The target, a bacterial cupin: MASSTSRSPPGTWSTRSDSGTETVPFLSPSEQTHREPMPGFVGRFSTGLTMTSVNWTIAAGATLPEHAHPHEQISHVLTGEFEFTIGNETQRLGPSMVAVVPPNVTHSGRAVTECRIIDVFHPVRDDYR

The starting design, a 70-residue minibinder: RILTEEEARAEFERNPRAGVPLPGARAFYSPERDEPGVVVPVRKDGQVWSALFQYRREDGRPRAYQYQLI

Predicted starting complex, target first:
Amino acid sequence: MASSTSRSPPGTWSTRSDSGTETVPFLSPSEQTHREPMPGFVGRFSTGLTMTSVNWTIAAGATLPEHAHPHEQISHVLTGEFEFTIGNETQRLGPSMVAVVPPNVTHSGRAVTECRIIDVFHPVRDDYR
Amino acid sequence: RILTEEEARAEFERNPRAGVPLPGARAFYSPERDEPGVVVPVRKDGQVWSALFQYRREDGRPRAYQYQLI
Repeated sequence: MASSTSRSPPGTWSTRSDSGTETVPFLSPSEQTHREPMPGFVGRFSTGLTMTSVNWTIAAGATLPEHAHPHEQISHVLTGEFEFTIGNETQRLGPSMVAVVPPNVTHSGRAVTECRIIDVFHPVRDDYR
Repeated sequence: RILTEEEARAEFERNPRAGVPLPGARAFYSPERDEPGVVVPVRKDGQVWSALFQYRREDGRPRAYQYQLI
């Protein structure tokens, strides 16, 4: 196994850089990136060293375009019902249900009701920074 | 309306941060906005991503008013 990473001691995170190489340990809502990359999907984005988290508020009836990305994605439905298609499998997800989207797998969806969903990506989504 | 692959590519040229477009553009319709769009696979940083373009009329023709990697 080849590793390209060098590990500093775990307690050495800095809050000094705006270059995206360092994380801030606590983020208020105003410190989270706020975007609507797809109609009806309003997200608040938090970026760590290796992961991106998105807190979505999704309008009822909003559709997620069929797409793919190199990032693995885990989606947690907090409220509402979201119909999610991953590859060729479709499931209606309700509160506490979880979807795992492997890297490069196409996915699409539709909010049956207004939804709150948290997505977590690995590696970081620099496009959402 | 749905953009052709060639039309989507032209919009990418106006917005180079979207990466290099690849074949396989797919139609998208936003019921939230009642607006058409297209999702285009793009090569960016050696990997394949997806870019979403949303369109509306400007001067009698469709123009992208929003694009985003998704």

The site was made mostly of loops. One stretch of the target, E36 to P39, presented a methionine between two prolines. Another ran from the strand residue T63 through P65, E66, H67 and A68 to P70 and H71, with R125 and the helical D127 nearby. All structures and outcomes here were computed from models of the complex, and none was measured.

The binder met this surface mainly with its strands. Its F28, L52 and C-terminal I70 all lay against the target's P65, while its S50 formed hydrogen bonds with the backbone of the target's A68. Its R26 and R33 made salt bridges to the target's E66 and E36, respectively. A script chose the swaps, applying each set to the running best, which at first was the starting design.

## Design 1: R33P/L69F

The first design carried R33P/L69F, and predicted binding worsened. The binder's loop residue R33 had paired with the target's E36 and rested on P39, while L69, on the fourth strand, had touched the target's D127. Proline cannot make a salt bridge and restricts the backbone, and phenylalanine needs more room than leucine. Either could have mattered, but the variant had no reliable pose to inspect.

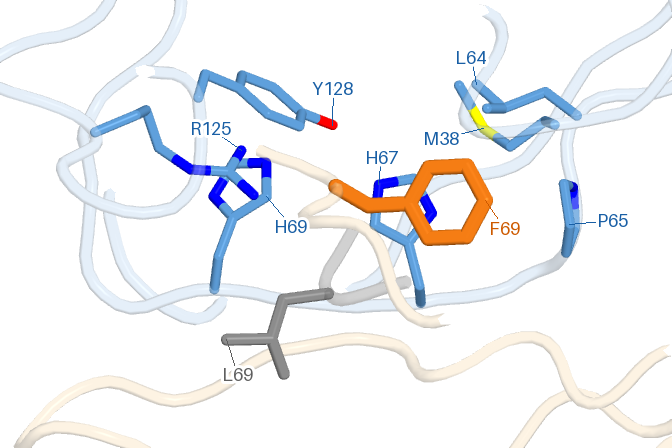
L69F laid onto the earlier pose near the target's H67, H69 and R125, with the old side chain gray, the new one orange and target residues blue. Throughout, dashed lines are the polar contacts of just the one model drawn; the description keeps to bonds found in a majority of the models.

## Design 2: L52F/Q54N

Relative to the running best, L52F/Q54N gave a far poorer predicted binder. Both positions lie on the binder's third strand, where L52 had nestled against the target's M38 and P65, and Q54 against P39. A rigid ring may have crowded the first spot, or the shorter asparagine may have fallen short of the second. The model could not place the variant with confidence.

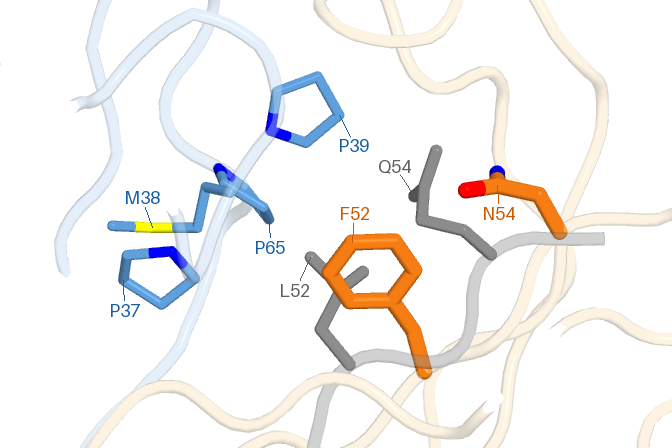
L52F/Q54N laid onto the earlier pose, with the target's P37, M38, P39 and P65.

## Design 3: F28Y/S50R

Of the running best and the F28Y/S50R variant, the running best was predicted to bind much better. On the binder's first strand, F28 had covered the target's P39, T63 and P65. S50, on the third, had sat against the target's H67 and hydrogen-bonded to the backbone of A68. Tyrosine adds only a hydroxyl, whereas arginine puts a long, charged chain where two backbones meet. That makes S50R the likelier culprit, though no dependable pose emerged and the swaps were not separated.

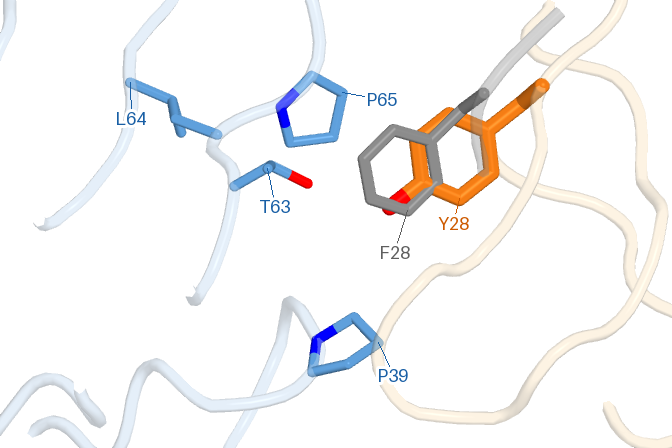
F28Y laid onto the earlier pose, with the target's P39, T63, L64 and P65.

## Design 4: E32A/W49F

For E32A/W49F, predicted affinity was similar to that of the running best. The binder's loop residue E32 had only grazed the target's P39, G40, A59 and A60, and alanine made no consistent contact. On the third strand, phenylalanine kept W49's contacts with the target's P70 and H71 but lost the one with D127. A smaller aromatic ring therefore seemed adequate, at least alongside E32A. With no gain, the starting design stayed in place.

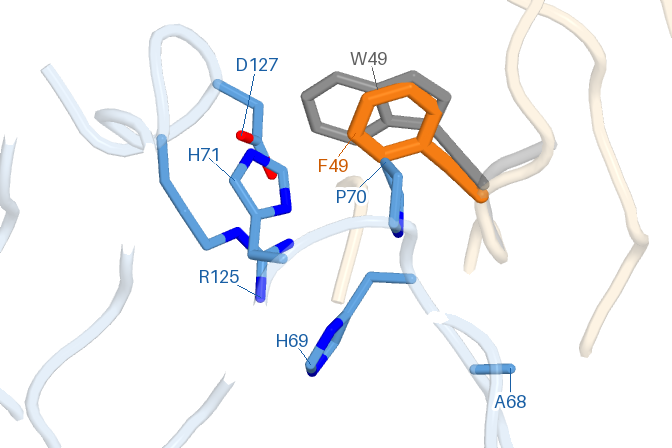
W49F beside the target's P70, H71 and D127.

## Design 5: Q47F/I70V

Next came Q47F/I70V, and predicted binding worsened sharply. The binder's Q47, on the third strand, had leaned on the target's P70. Its last residue, I70, had fitted against the target's M38, P65 and H67, with a backbone hydrogen bond to R125. One swap added a bulky ring and the other removed a carbon from a well-connected side chain. The resulting pose was too uncertain to tell their effects apart.

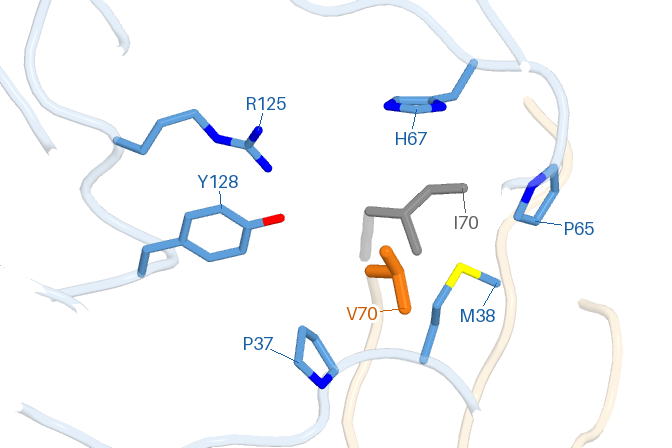
I70V with the target's M38, P65, H67 and R125.

## Design 6: I70H

I70H alone made the binder a much weaker predicted partner than the running best. Histidine replaced a branched hydrocarbon with a flat, polar ring, and no trustworthy pose was found. The target's M38 and P65 offer nonpolar surfaces, which plausibly suited isoleucine better in both shape and chemistry.

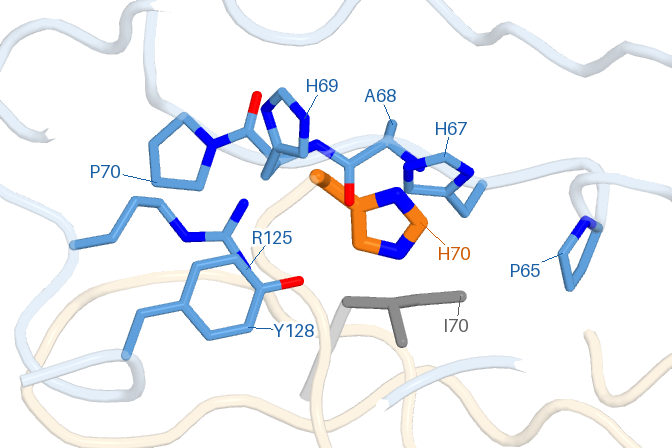
I70H laid onto the earlier pose, near the target's P65, H67 and R125.

## Design 7: I70Q

Between the running best and I70Q, the prediction strongly favored the running best. Glutamine is more flexible than histidine, yet it too left the binder without a settled position. Its amide needs hydrogen-bond partners and was probably a poor substitute for isoleucine against the target's M38 and P65.

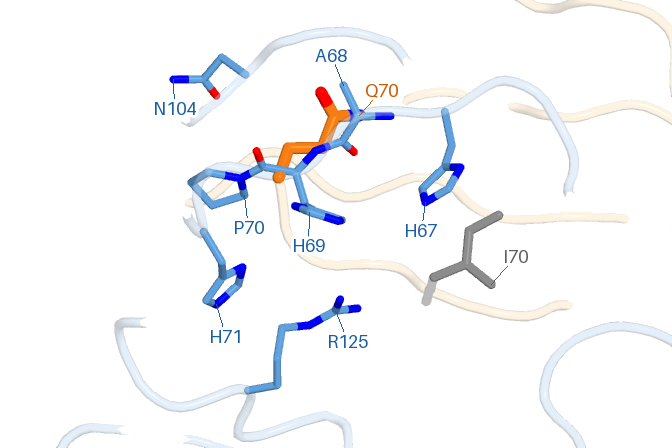
I70Q laid onto the earlier pose, near the target's H67, H69 and R125.

## Design 8: S30D

The S30D variant had lower predicted affinity than the running best. The binder's S30, on the first strand, had sat against the target's P39. Aspartate brings a negative charge that a proline ring cannot compensate, so the cost of shedding its water may explain the decline. There was no reliable pose to confirm this.

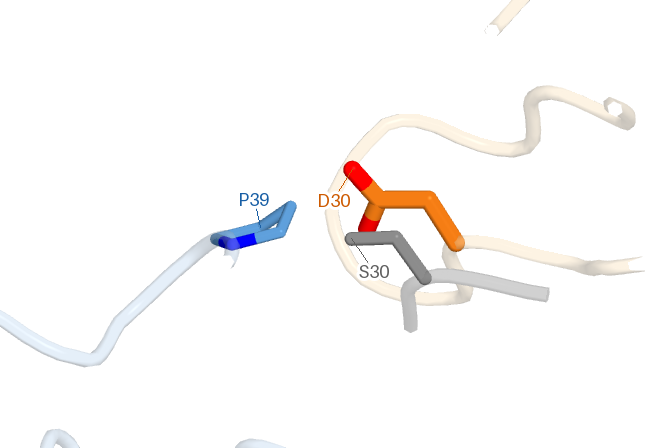
S30D laid onto the earlier pose beside the target's P39.

## Design 9: L69A

With L69A, predicted binding fell steeply, and the model lost confidence in the pose. The binder's L69 had packed only against the target's D127, a modest contact that hardly explains so large a drop. Leucine may also have helped position the neighboring I70. The earlier design containing L69F had declined too, though it carried a second swap.

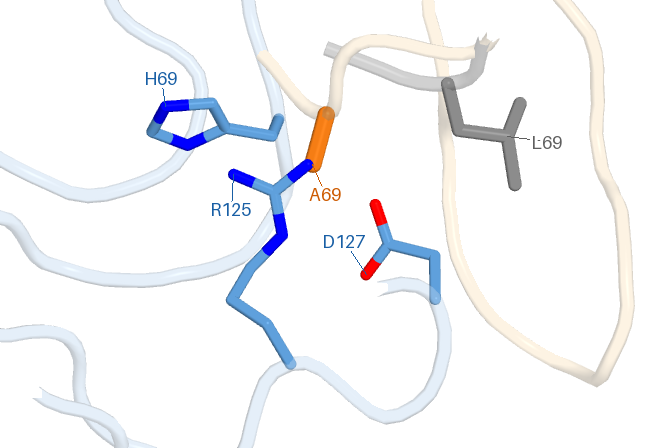
L69A laid onto the earlier pose, with the target's H69, R125 and D127.

## Design 10: V48L

Compared with the running best, V48L produced a far poorer predicted binder. The binder's V48 had merely brushed the target's H69, P70 and N104, and the variant could not be placed reliably, so the contacts do not explain the result. Valine favors strands, and leucine may have disturbed the segment carrying the binder's Q47, W49 and S50.

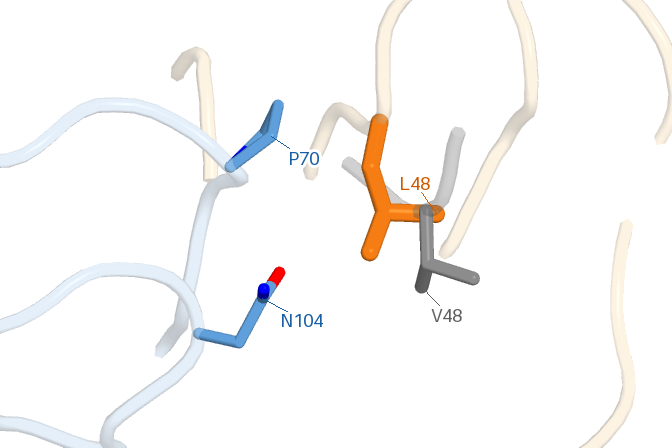
V48L laid onto the earlier pose near the target's P70 and N104.

## Design 11: R33Y/Q66Y

Of the running best and R33Y/Q66Y, the better predicted binder was the running best. Both original residues had engaged the target's E36: the binder's R33 through a salt bridge, and Q66, on the fourth strand, through a hydrogen bond to its backbone. The tyrosine variant's pose was uncertain. As in the first design, losing the positive charge at position 33 may have hurt, but neither design changed that residue alone.

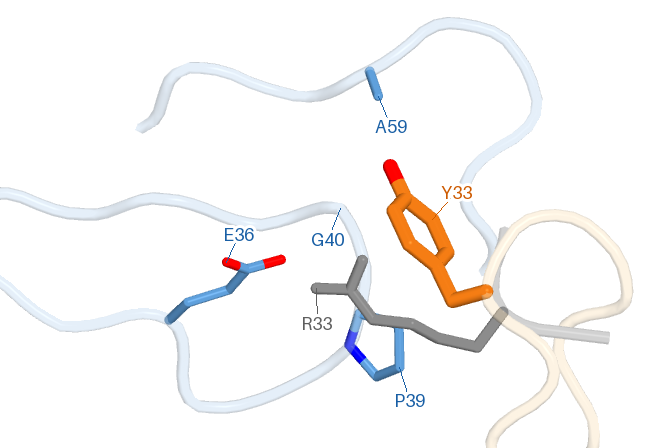
R33Y with the target's E36, P39, G40 and A59.

## Design 12: S50A

For S50A, predicted affinity was far below that of the running best, with no convincing pose. The binder's S50 had used both its backbone and its side chain to hydrogen-bond with the backbone of the target's A68. Alanine can still offer the backbone bond but lacks the hydroxyl. This suggests that small size was not enough, and that the hydroxyl helped hold the two chains together.

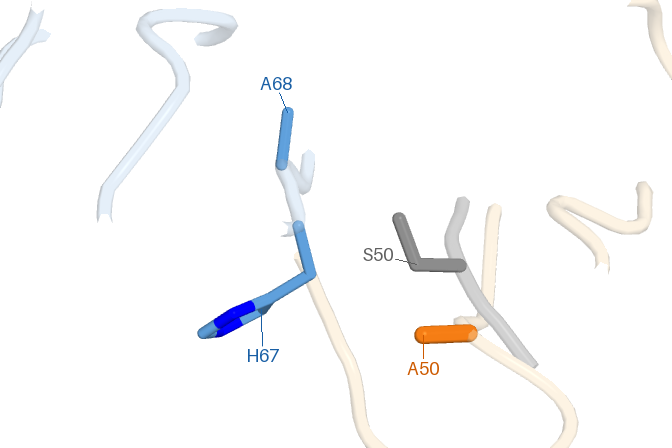
S50A laid onto the earlier pose, with the target's H67 and A68.

## Design 13: L52T

This design carried L52T, and predicted binding became much worse. Threonine is shorter and more polar than leucine, so it probably covered the target's M38 and P65 poorly, although the pose was too doubtful to check. Together with the earlier design containing L52F, this hinted that the spot was selective about shape as well as nonpolar character.

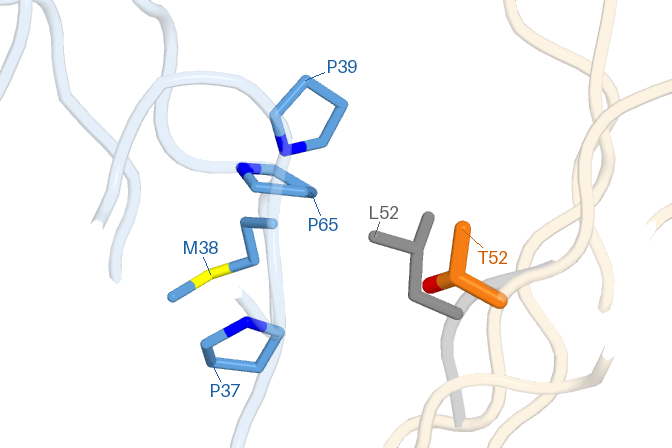
L52T laid onto the earlier pose, with the target's P37, M38, P39 and P65.

## Design 14: F28Y/L52Q

Relative to the running best, F28Y/L52Q made the binder far weaker in the prediction, and no clear pose emerged. Tyrosine preserved the ring that had faced the target's P39, T63 and P65, while glutamine put a polar amide where leucine had met M38 and P65. Since L52T alone had caused a large drop, L52Q was a plausible cause, though this pair could not establish it.

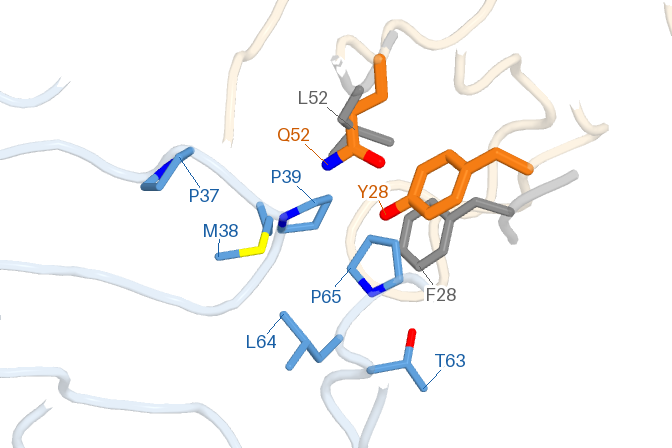
F28Y/L52Q laid onto the earlier pose, with the target's M38, P39, T63 and P65.

## Design 15: I70V

Set against I70V alone, the running best was the better predicted binder by a wide margin. This showed that the valine swap could cause a large loss without Q47F. Valine keeps isoleucine's branching and nonpolar character, yet the pose again became unreliable. With histidine and glutamine also faring badly, the target's M38, P65 and H67 appeared to need isoleucine's particular reach and shape.

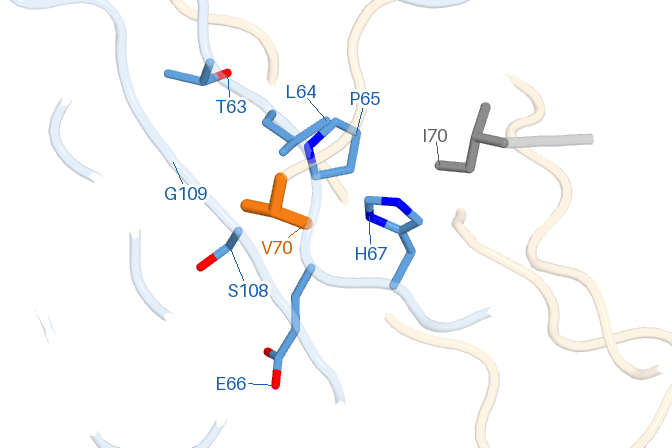
I70V laid onto the earlier pose, near the target's P65, E66 and H67.

## Design 16: R26K/F28Y

The R26K/F28Y variant had higher predicted affinity than the running best. On the binder's first strand, K26 kept the salt bridge to the target's E66. Y28 kept the ring contacts with the target's P39, T63 and P65, and added hydrogen bonds to the backbone and side chain of T63. Elsewhere, the binder's V39 lost contact with the target's P65.

The new hydrogen bonds offer an attractive explanation, but neither swap was tested alone. The result also suggests that the earlier F28Y designs suffered from their partner swaps, S50R and L52Q. R26K/F28Y became the running best, and both swaps were carried forward.

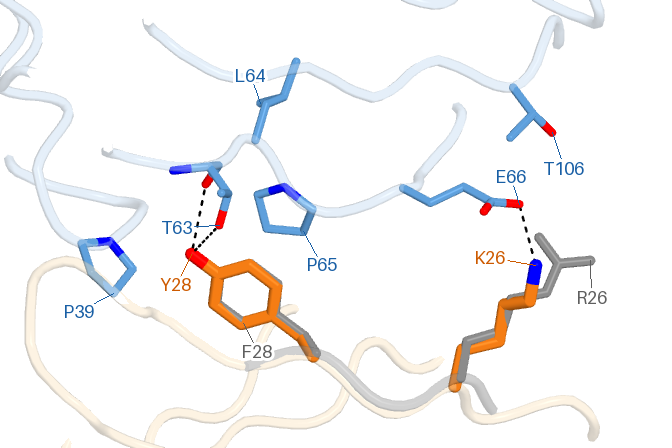
R26K/F28Y with the target's P39, T63, P65 and E66.

## Design 17: S50R/L52V

Adding S50R/L52V made predicted binding much worse and left the pose unresolved. Arginine removed the binder's small hydroxyl-bearing side chain beside the target's H67 and A68, while valine shortened the one facing M38. Their shares of the loss are unknown, but every design that altered either position had dropped sharply.

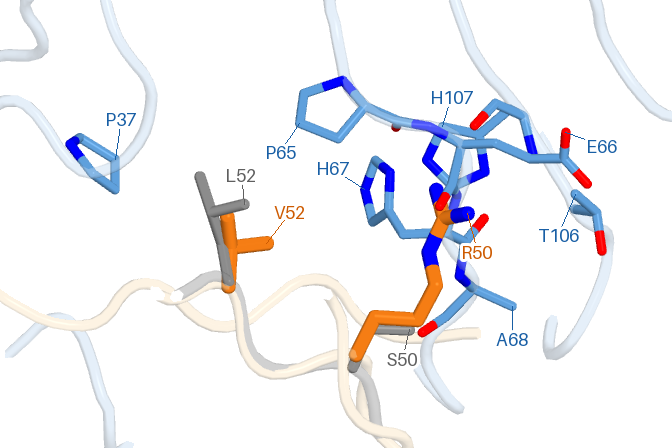
S50R/L52V laid onto the earlier pose, with the target's P65, E66, H67 and A68.

## Design 18: Q54E

Against the running best, Q54E gave a poorer predicted binder. Glutamate still touched the target's P39, as glutamine had. Elsewhere, the binder's V39 regained contact with the target's P65, while its Q66 lost the hydrogen bond to the backbone of the target's E36. Because the two side chains are nearly the same size, charge was the likely problem. As with S30D, an acid had been placed against the target's P39, in the same loop as the acidic E36.

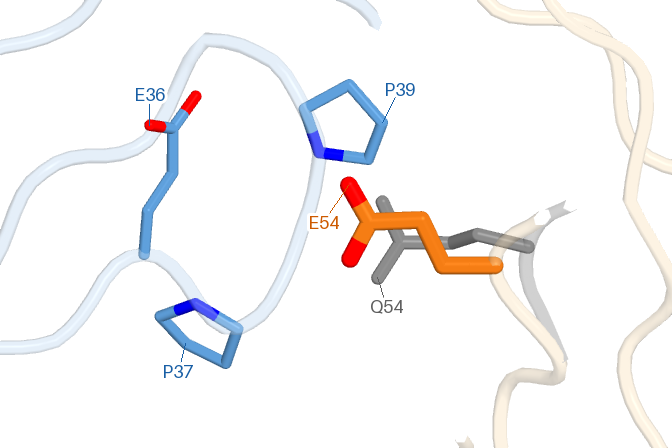
Q54E with the target's E36, P37 and P39.

## Design 19: E32I

Of the running best and E32I, the variant was predicted to bind far better. In the running best, the binder's loop residue E32 had rested on the target's A62. Isoleucine kept that contact and extended it to G61. Glycine and alanine leave an open, uncharged surface that a larger nonpolar side chain can cover. Alanine at binder position 32, tested earlier with W49F, had made no steady contact and brought no gain, so added coverage probably mattered beyond removing the charge. E32I was kept.

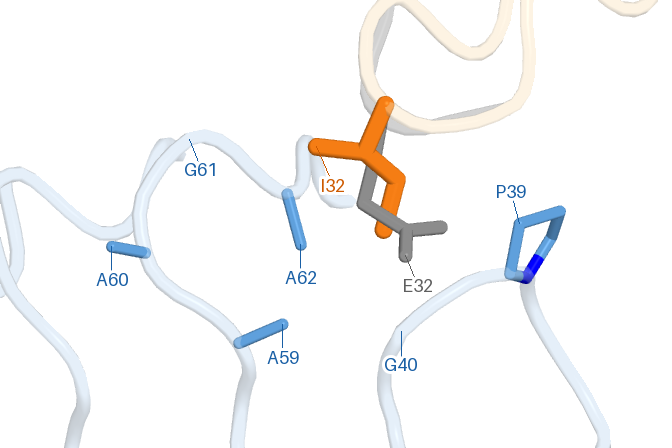
E32I with the target's P39, A60, G61 and A62.

## What this target wants from a binder

The best design overall combined R26K, F28Y and E32I, and it was predicted to bind far better than the starting design, with a confidently modelled interface.

Its sequence: RILTEEEARAEFERNPRAGVPLPGAKAYYSPIRDEPGVVVPVRKDGQVWSALFQYRREDGRPRAYQYQLI

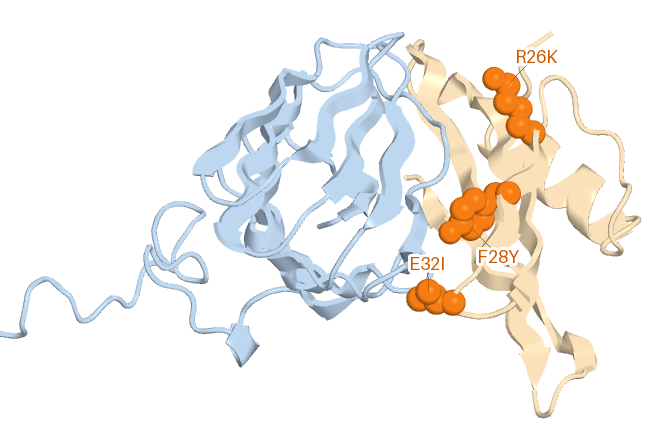
The whole final complex, with the target pale blue, the binder pale orange and the side chains that differ from the start shown as orange spheres.

The predictions favored closely fitted nonpolar side chains at the center of the interface. The binder's I70 met the target's M38, P65 and H67, and its L52 met M38. Even a small trim at position 70 was costly, and no replacement at 52 appeared in a design that held up. Serine was preferred at binder position 50, hydrogen-bonded to the backbone of the target's A68. The binder's V48 and L69 were also worth preserving despite their sparse contacts.

Around that center, the predictions favored aromatic rings against the target's prolines. The binder's Y28 covered P39 and P65 while hydrogen-bonding to T63, and either tryptophan or phenylalanine at position 49 could meet P70 and H71. Positive side chains at binder positions 26 and 33 paired with the target's E66 and E36. The largest predicted gain came from isoleucine at binder position 32, over the target's G61 and A62.

The changes to avoid, by these predictions, were acids at binder positions 30 and 54 beside the target's P39, polar or shorter side chains at 52 and 70, and loss of the hydroxyl at 50.